Engineer: The target is a transglutaminase-like domain-containing protein from Enterobacterales, possibly one domain of it: MTDQASIPVDTPVLALATDAYSSLKNILNDNGTSDTTGTCMFASLLVCEFAHRRGMSAAVRGGNGTDDGGIFNESGGHGHYWCEVSAGEMIFYIDIAAEQFGYPSFIIKNANDVSGWPRYIPGDQVTVDEHVRITLSGGIR

The starting binder is a nanobody of 115 residues: QLQLVESGGGLVQAGGSMRLSCAASRNVGFDLMGWHRQAPGKQRELVAKIFLERINYADSVKGRFTISRDNTKNTVYLQMNSLKVEDTAVYYCAALYLIRNNVYWGQGTQVTVSS

Predicted complex (target, then binder):
């Protein structure tokens, strides 16, 4: 039997992801939206907020799925955003908008866990931060 | 449909303080909320914005103005201290629903700062 490294999911991190995912689904349902496609930046910002309310450090990560990070699965790389959360000495990636890639709900992955799919590779953070700024500047300049 | 109603504007002496309120017709805790102003003969400009925990101010108001929200009242506030004559403008509340990129504006409230 192959012993694959199992990185424990901290109970506070699981509670965080569960609560953020439930909130995202409620927001989508309340506004007549059932599709999580195109929501990954909003979703990542929501996880960051919930993490900060719990005293955890958090940041939005992302990539374009080609030459600057992204989410990777067996079919290749994809553009995406997710949230990086610190819990104690461990770093976790939380992705509550993974259903568009065929996953049943949210994903929690230790940042050092390179086993299995999907894999999250942070792209250039200056680029990610600029995309967040542009998104938050849209419509009400 | 989202409706925004500003209140709290009026006449104030330079150096004074004033608080504007923006009442929303639904929960706006997940909207990007902002205050803009338009002085006579000038373009509308951003004053302050708040999205979740992220807050930004125009340079001209930093340290004098504070944006805040009370999600239990669906209300966003702009506390304006150390007011100057150049703060005279119509102040507008705005909301952006980021998922659908829908923008909503209030009717505006006049703030007049006299010397």

Where do they meet?

Analyst: On a mostly helical surface. The target offers hydrophobic side chains, including Ile27, Leu28, Phe42, Leu45, Leu46 and Leu136, alongside polar Asn31 and acidic Glu49. All three of the nanobody's CDR loops touch this surface, and its framework meets the target's tail at Ile140 and Arg141. Numbering is sequential along each chain and follows no antibody scheme. Nothing here is measured: both structures and outcomes are computed predictions.

Engineer: What does the first step, Phe51Leu in the binder's CDR2, do?

Analyst: Predicted affinity falls sharply. Phe51 rests against the target's Phe42, Leu45 and Leu136, whereas the leucine variant cannot be placed reliably. Leucine is still hydrophobic, so this patch probably needs the size or flat face of the ring.

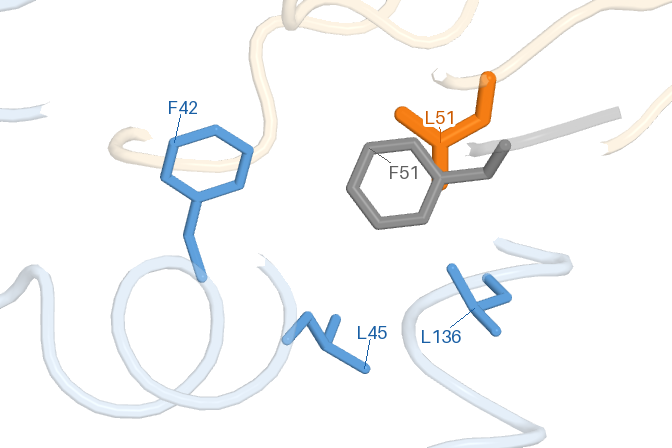
Phe51Leu is shown with the old side chain in gray, the new one in orange, and target Phe42, Leu45 and Leu136 in blue. Each close-up shows one of several predicted models, with close polar atoms joined by dashes; the text follows the consensus of the predictions, so the two can differ.

Engineer: How about Leu98Tyr, in CDR3?

Analyst: It comes out far behind the start in the prediction. Leu98 lies against target Phe42 and Thr135, and with tyrosine no dependable binding arrangement emerges. A long, rigid ring with a polar tip may not fit that space.

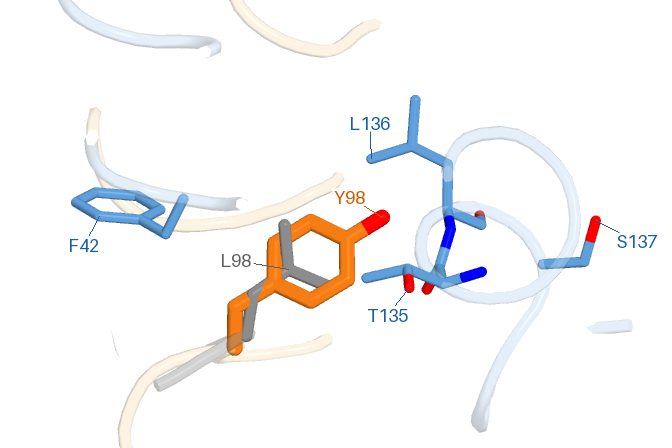
Leu98Tyr is laid onto the earlier design's pose, beside target Phe42, Thr135 and Leu136.

Engineer: And Phe30Tyr, in CDR1?

Analyst: Predicted binding is stronger, so this becomes the baseline, the design that later substitutions build on and are compared with. The ring keeps target Ile27 and Leu46 and trades Phe50 for Phe42. No hydrogen bond to the target appears for the hydroxyl, so the gain may reflect how the ring sits.

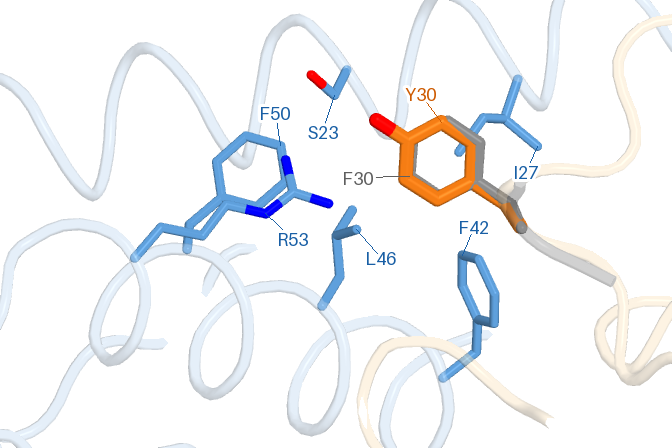
Phe30Tyr is shown among target Ile27, Phe42, Leu46 and Phe50.

Engineer: What happens with Tyr97Phe, in CDR3?

Analyst: Predicted affinity is about the same, and the baseline keeps tyrosine. Removing the hydroxyl costs a hydrogen bond to target Asn31, but the ring still touches that residue and reaches Ile27. The binder's Arg100 also gains a hydrogen bond to the Asn31 backbone, so the changes may cancel.

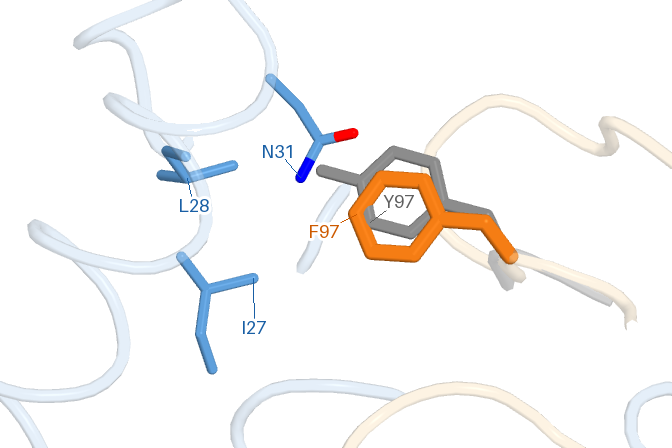
Tyr97Phe appears beside target Ile27, Leu28 and Asn31.

Engineer: What about Tyr30Arg?

Analyst: Predicted binding is much weaker. Tyr30 covers target Ile27, Phe42 and Leu46, while the arginine variant has no trustworthy placement. A flexible, charged side chain is probably a poor match for that nonpolar surface.

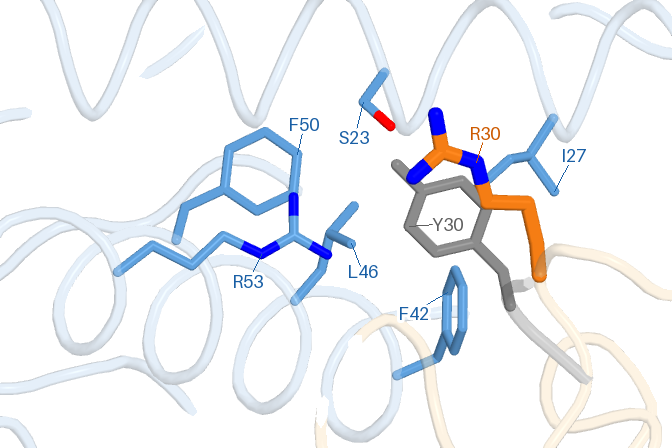
Tyr30Arg is drawn with target Ile27, Phe42, Leu46 and Arg53.

Engineer: How does Leu52Tyr, in CDR2, fare?

Analyst: It comes out roughly level in the prediction, so leucine stays. Leu52 touches only target Glu49, and tyrosine adds Leu46 and Phe50, while binder Glu53 gains a salt bridge to target Arg53. However, binder Tyr30 loses target Phe42 and Leu46, and binder Phe51 loses target Leu45. The larger ring seems to gain its contacts at its neighbours' expense.

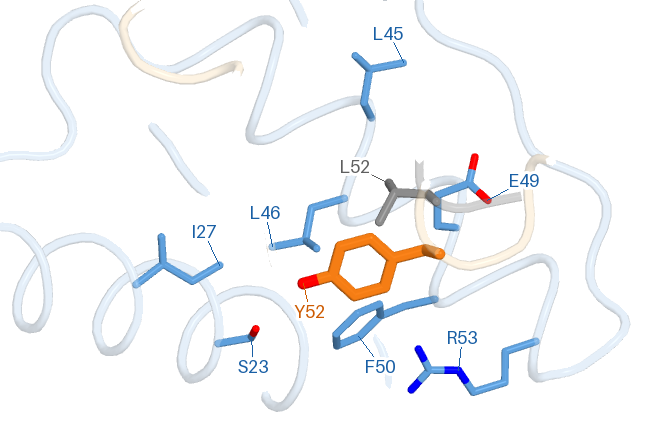
Leu52Tyr is shown with target Leu46, Glu49, Phe50 and Arg53.

Engineer: And Glu53Ser, next along that loop?

Analyst: Predicted affinity rises, and serine joins Tyr30 in the baseline. The binder's Glu53 puts a negative charge close to target Glu49. Serine removes that charge, keeps the hydrogen bond from its own backbone to Glu49 and adds one through its hydroxyl. Replacing repulsion with a hydrogen bond apparently outweighs losing the packing and hydrogen bond with target His52.

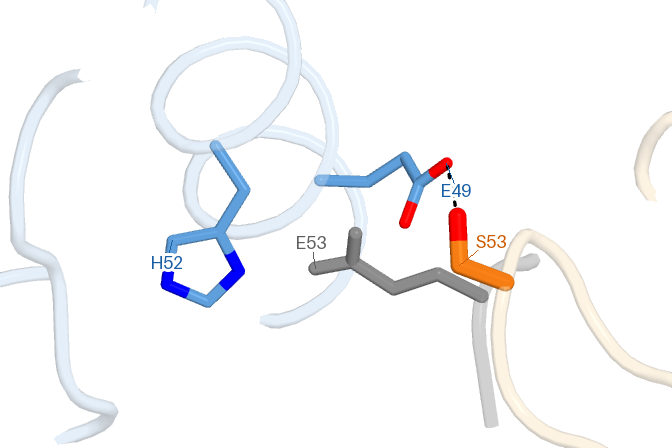
Glu53Ser appears next to target Glu49 and His52.

Engineer: What does Phe51Ile do on this baseline?

Analyst: It drops far behind in the prediction. The ring's contacts with target Phe42, Leu45 and Leu136 give way to a complex too uncertain to interpret. With leucine and isoleucine faring alike, hydrophobicity alone seems insufficient here.

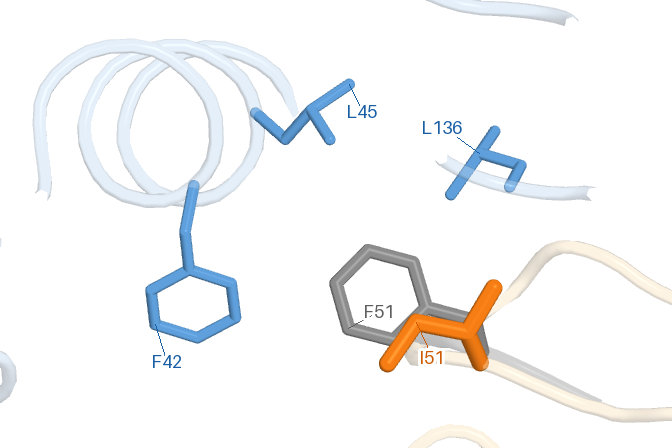
Phe51Ile is drawn against target Phe42, Leu45 and Leu136.

Engineer: How about Leu32Trp, in CDR1?

Analyst: Predicted affinity falls steeply. Leu32 nestles against target Leu136 and Ile140. Tryptophan keeps Ile140 and forms a hydrogen bond to the Leu136 backbone, but loses the packing against that residue. Its bulk may disturb the fit more than a hydrogen bond can repay.

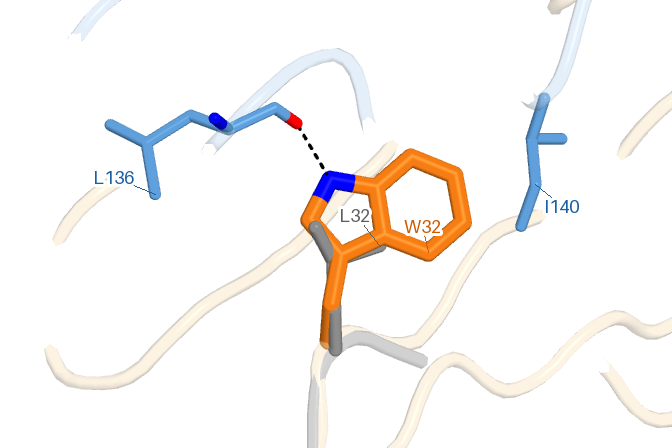
Leu32Trp is shown beside target Leu136 and Ile140.

Engineer: And Ile99Asp, in CDR3?

Analyst: Predicted binding is far weaker. Ile99 sits against target Leu28 and Phe42, and the aspartate variant finds no reliable position. Burying a carboxylate there would probably strip away its water without offering a polar partner.

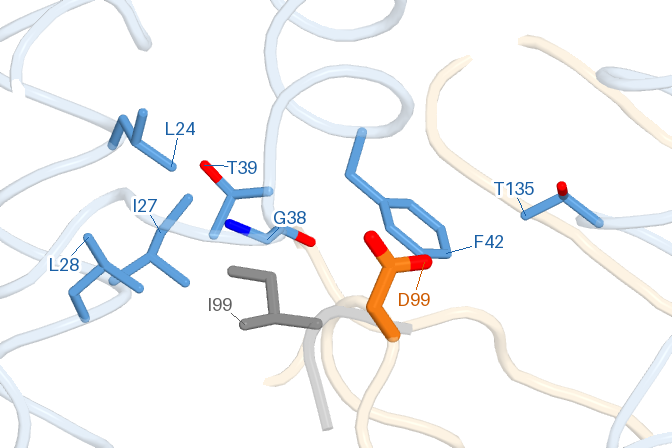
Ile99Asp appears among target Leu28, Thr39 and Phe42.

Engineer: Where does Tyr30Ile land?

Analyst: Far behind the baseline in the prediction. Tyr30 now touches target Ile27 and Leu46, and with isoleucine the binder's placement is uncertain. Charge cannot explain this one, so the missing ring is a plausible common cause for both isoleucine and arginine.

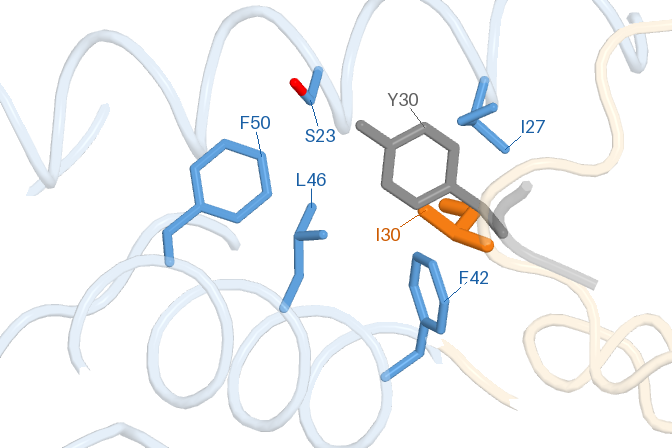
Tyr30Ile is drawn with target Ile27, Phe42 and Leu46.

Engineer: What about Tyr30Phe, restoring the starting residue?

Analyst: Predicted affinity is essentially unchanged, and Tyr30 stays. Both rings contact target Ile27 and Leu46. Tyrosine's earlier advantage does not show with Ser53 present, which suggests that the ring matters more consistently than the hydroxyl.

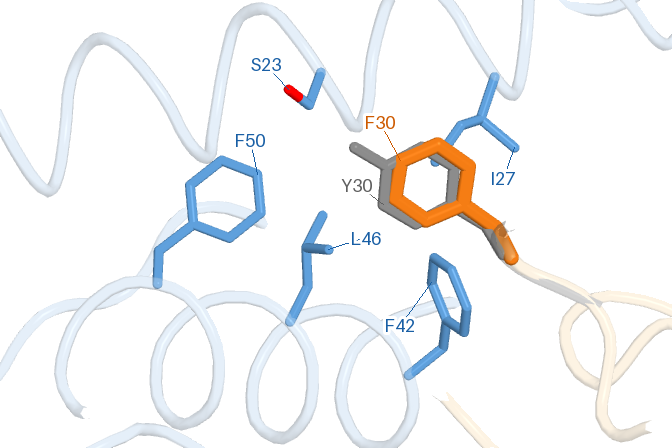
Tyr30Phe is shown near target Ile27, Phe42 and Leu46.

Engineer: How does Ile99Leu compare?

Analyst: Predicted binding is weaker, though the loss is smaller than with aspartate. Leucine keeps target Phe42 but exchanges Leu28 for Thr39. The two side chains are the same size, so isoleucine's branching probably suits this spot better.

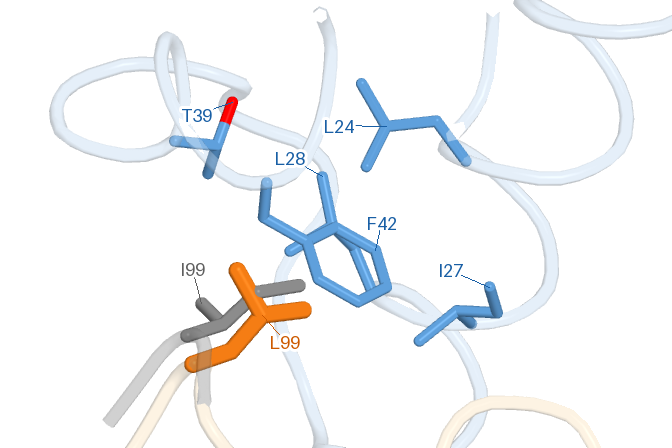
Ile99Leu appears with target Leu28, Thr39 and Phe42.

Engineer: And Tyr97Phe again, now with Ser53 present?

Analyst: It is again about level in the prediction and is not kept. In this baseline Tyr97 touches target Asn31 without a hydrogen bond. Phenylalanine retains that contact and adds Ile27, to no evident benefit.

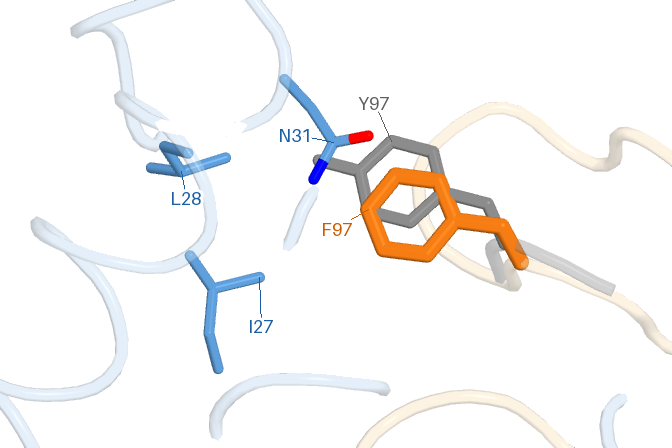
Tyr97Phe is drawn alongside target Ile27, Leu28 and Asn31.

Engineer: What does Ser53Leu do?

Analyst: Predicted affinity falls a long way. Leucine still touches target Glu49 but loses both hydrogen bonds to it, and binder Leu96 loses contact with target Ile140. A nonpolar group probably shields the carboxylate from water without satisfying it, so being uncharged is not enough.

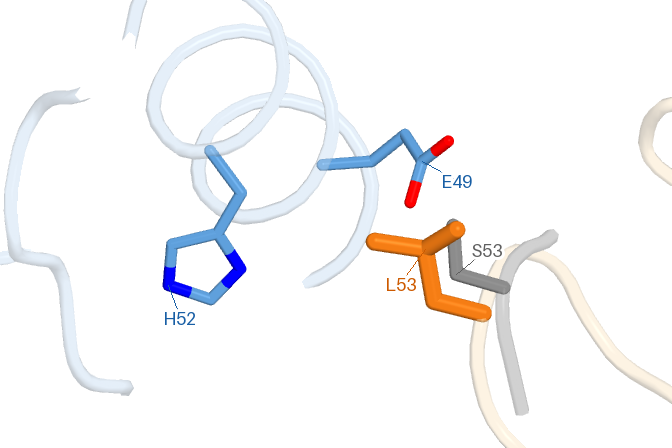
Ser53Leu is shown beside target Glu49 and His52.

Engineer: How about Leu32Val?

Analyst: It comes out ahead in the prediction, and Val32 enters the baseline. Valine keeps target Leu136 and gives up Ile140. The binder's Leu96 and Leu98 now also reach Leu136, while its Ala94, Leu96 and Val103 lose contacts with the target's tail. A smaller residue may let CDR3 close around Leu136, which would fit the result with tryptophan.

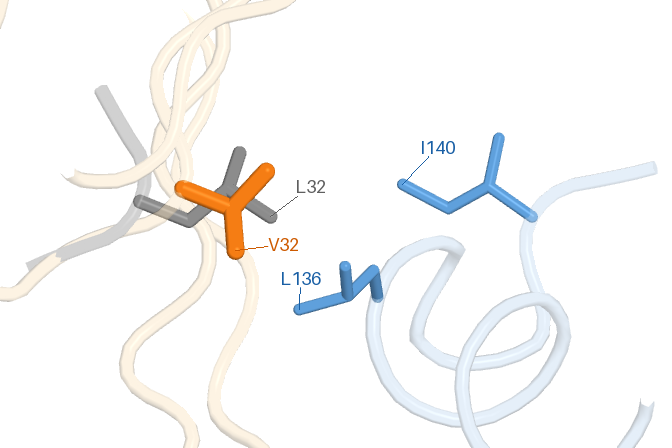
Leu32Val appears with target Leu136 and Ile140.

Engineer: And Tyr97Asn?

Analyst: Predicted binding is stronger, so Asn97 is carried forward. It keeps the hydrogen bond that tyrosine makes to target Asn31 in this baseline, without the ring's packing. Binder Ile99 now touches Asn31 and binder Arg100 hydrogen-bonds to it, perhaps because there is more room. Farther off, framework Gln43 gains a hydrogen bond to target Arg141. Binder Leu96 and Leu98 lose Leu136, so those contacts appear dispensable.

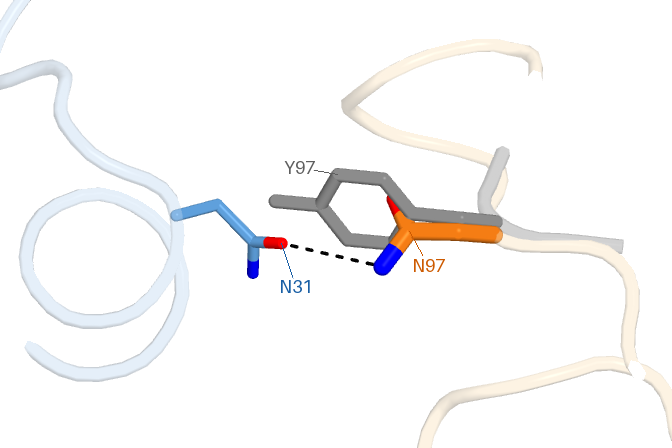
Tyr97Asn is drawn next to target Asn31.

Engineer: What happens with Arg54His, in CDR2?

Analyst: Predicted affinity falls, and arginine stays. Arg54 leans on target Leu45, whereas histidine makes no consistent contact, and the bond between binder Gln43 and target Arg141 disappears too. Arginine has no salt bridge here, so its value may lie in its reach.

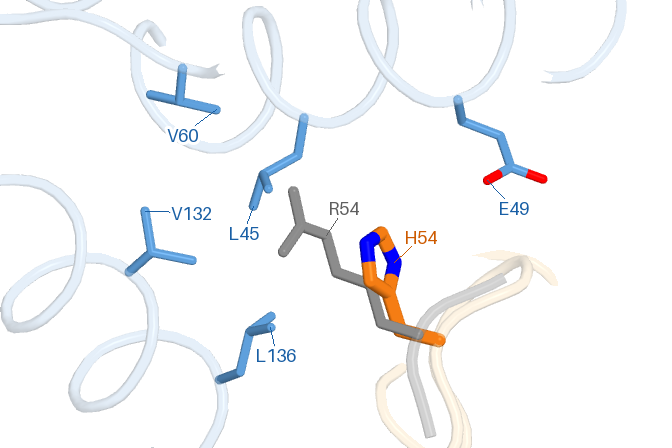
Arg54His is shown with target Leu45, Glu49 and Leu136.

Engineer: Which design ranks highest overall?

Analyst: The one carrying Phe30Tyr + Leu32Val + Glu53Ser + Tyr97Asn, with much stronger predicted binding than the start and a confidently modelled interface. Its sequence is: QLQLVESGGGLVQAGGSMRLSCAASRNVGYDVMGWHRQAPGKQRELVAKIFLSRINYADSVKGRFTISRDNTKNTVYLQMNSLKVEDTAVYYCAALNLIRNNVYWGQGTQVTVSS

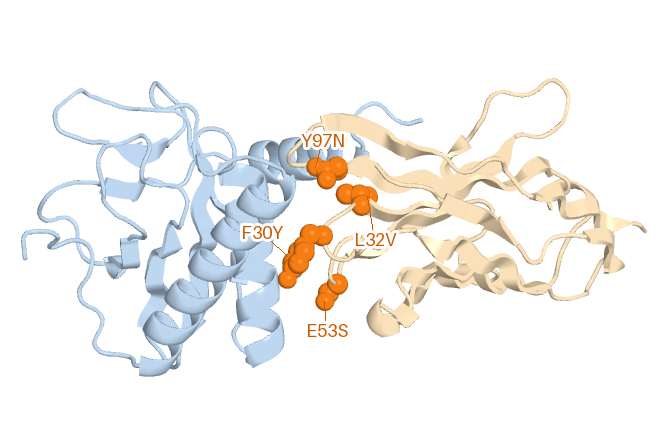
The whole complex shows the target in pale blue and the binder in pale orange, with Phe30Tyr + Leu32Val + Glu53Ser + Tyr97Asn as orange spheres.

Engineer: So what does this target want from a binder?

Analyst: The predictions favor closely fitted hydrophobic side chains around target Phe42. On the binder, that means phenylalanine at 51, tyrosine or phenylalanine at 30, leucine at 98 and isoleucine at 99. Compact valine at 32 suits target Leu136, and long arginine at 54 reaches target Leu45.

At the polar spots, they favor small hydrogen-bonding residues: serine at 53 for target Glu49 and asparagine at 97 for target Asn31. The framework, including His36, also holds the target's tail in the model, though no step tests it directly.

They argue against charge at binder positions 30 and 99, removing the rings at 30 and 51, bulky rings at 32 and 98, and an acidic or greasy residue at 53. Extra contacts alone, as with tyrosine at 52, need not raise predicted affinity when neighbouring residues lose theirs.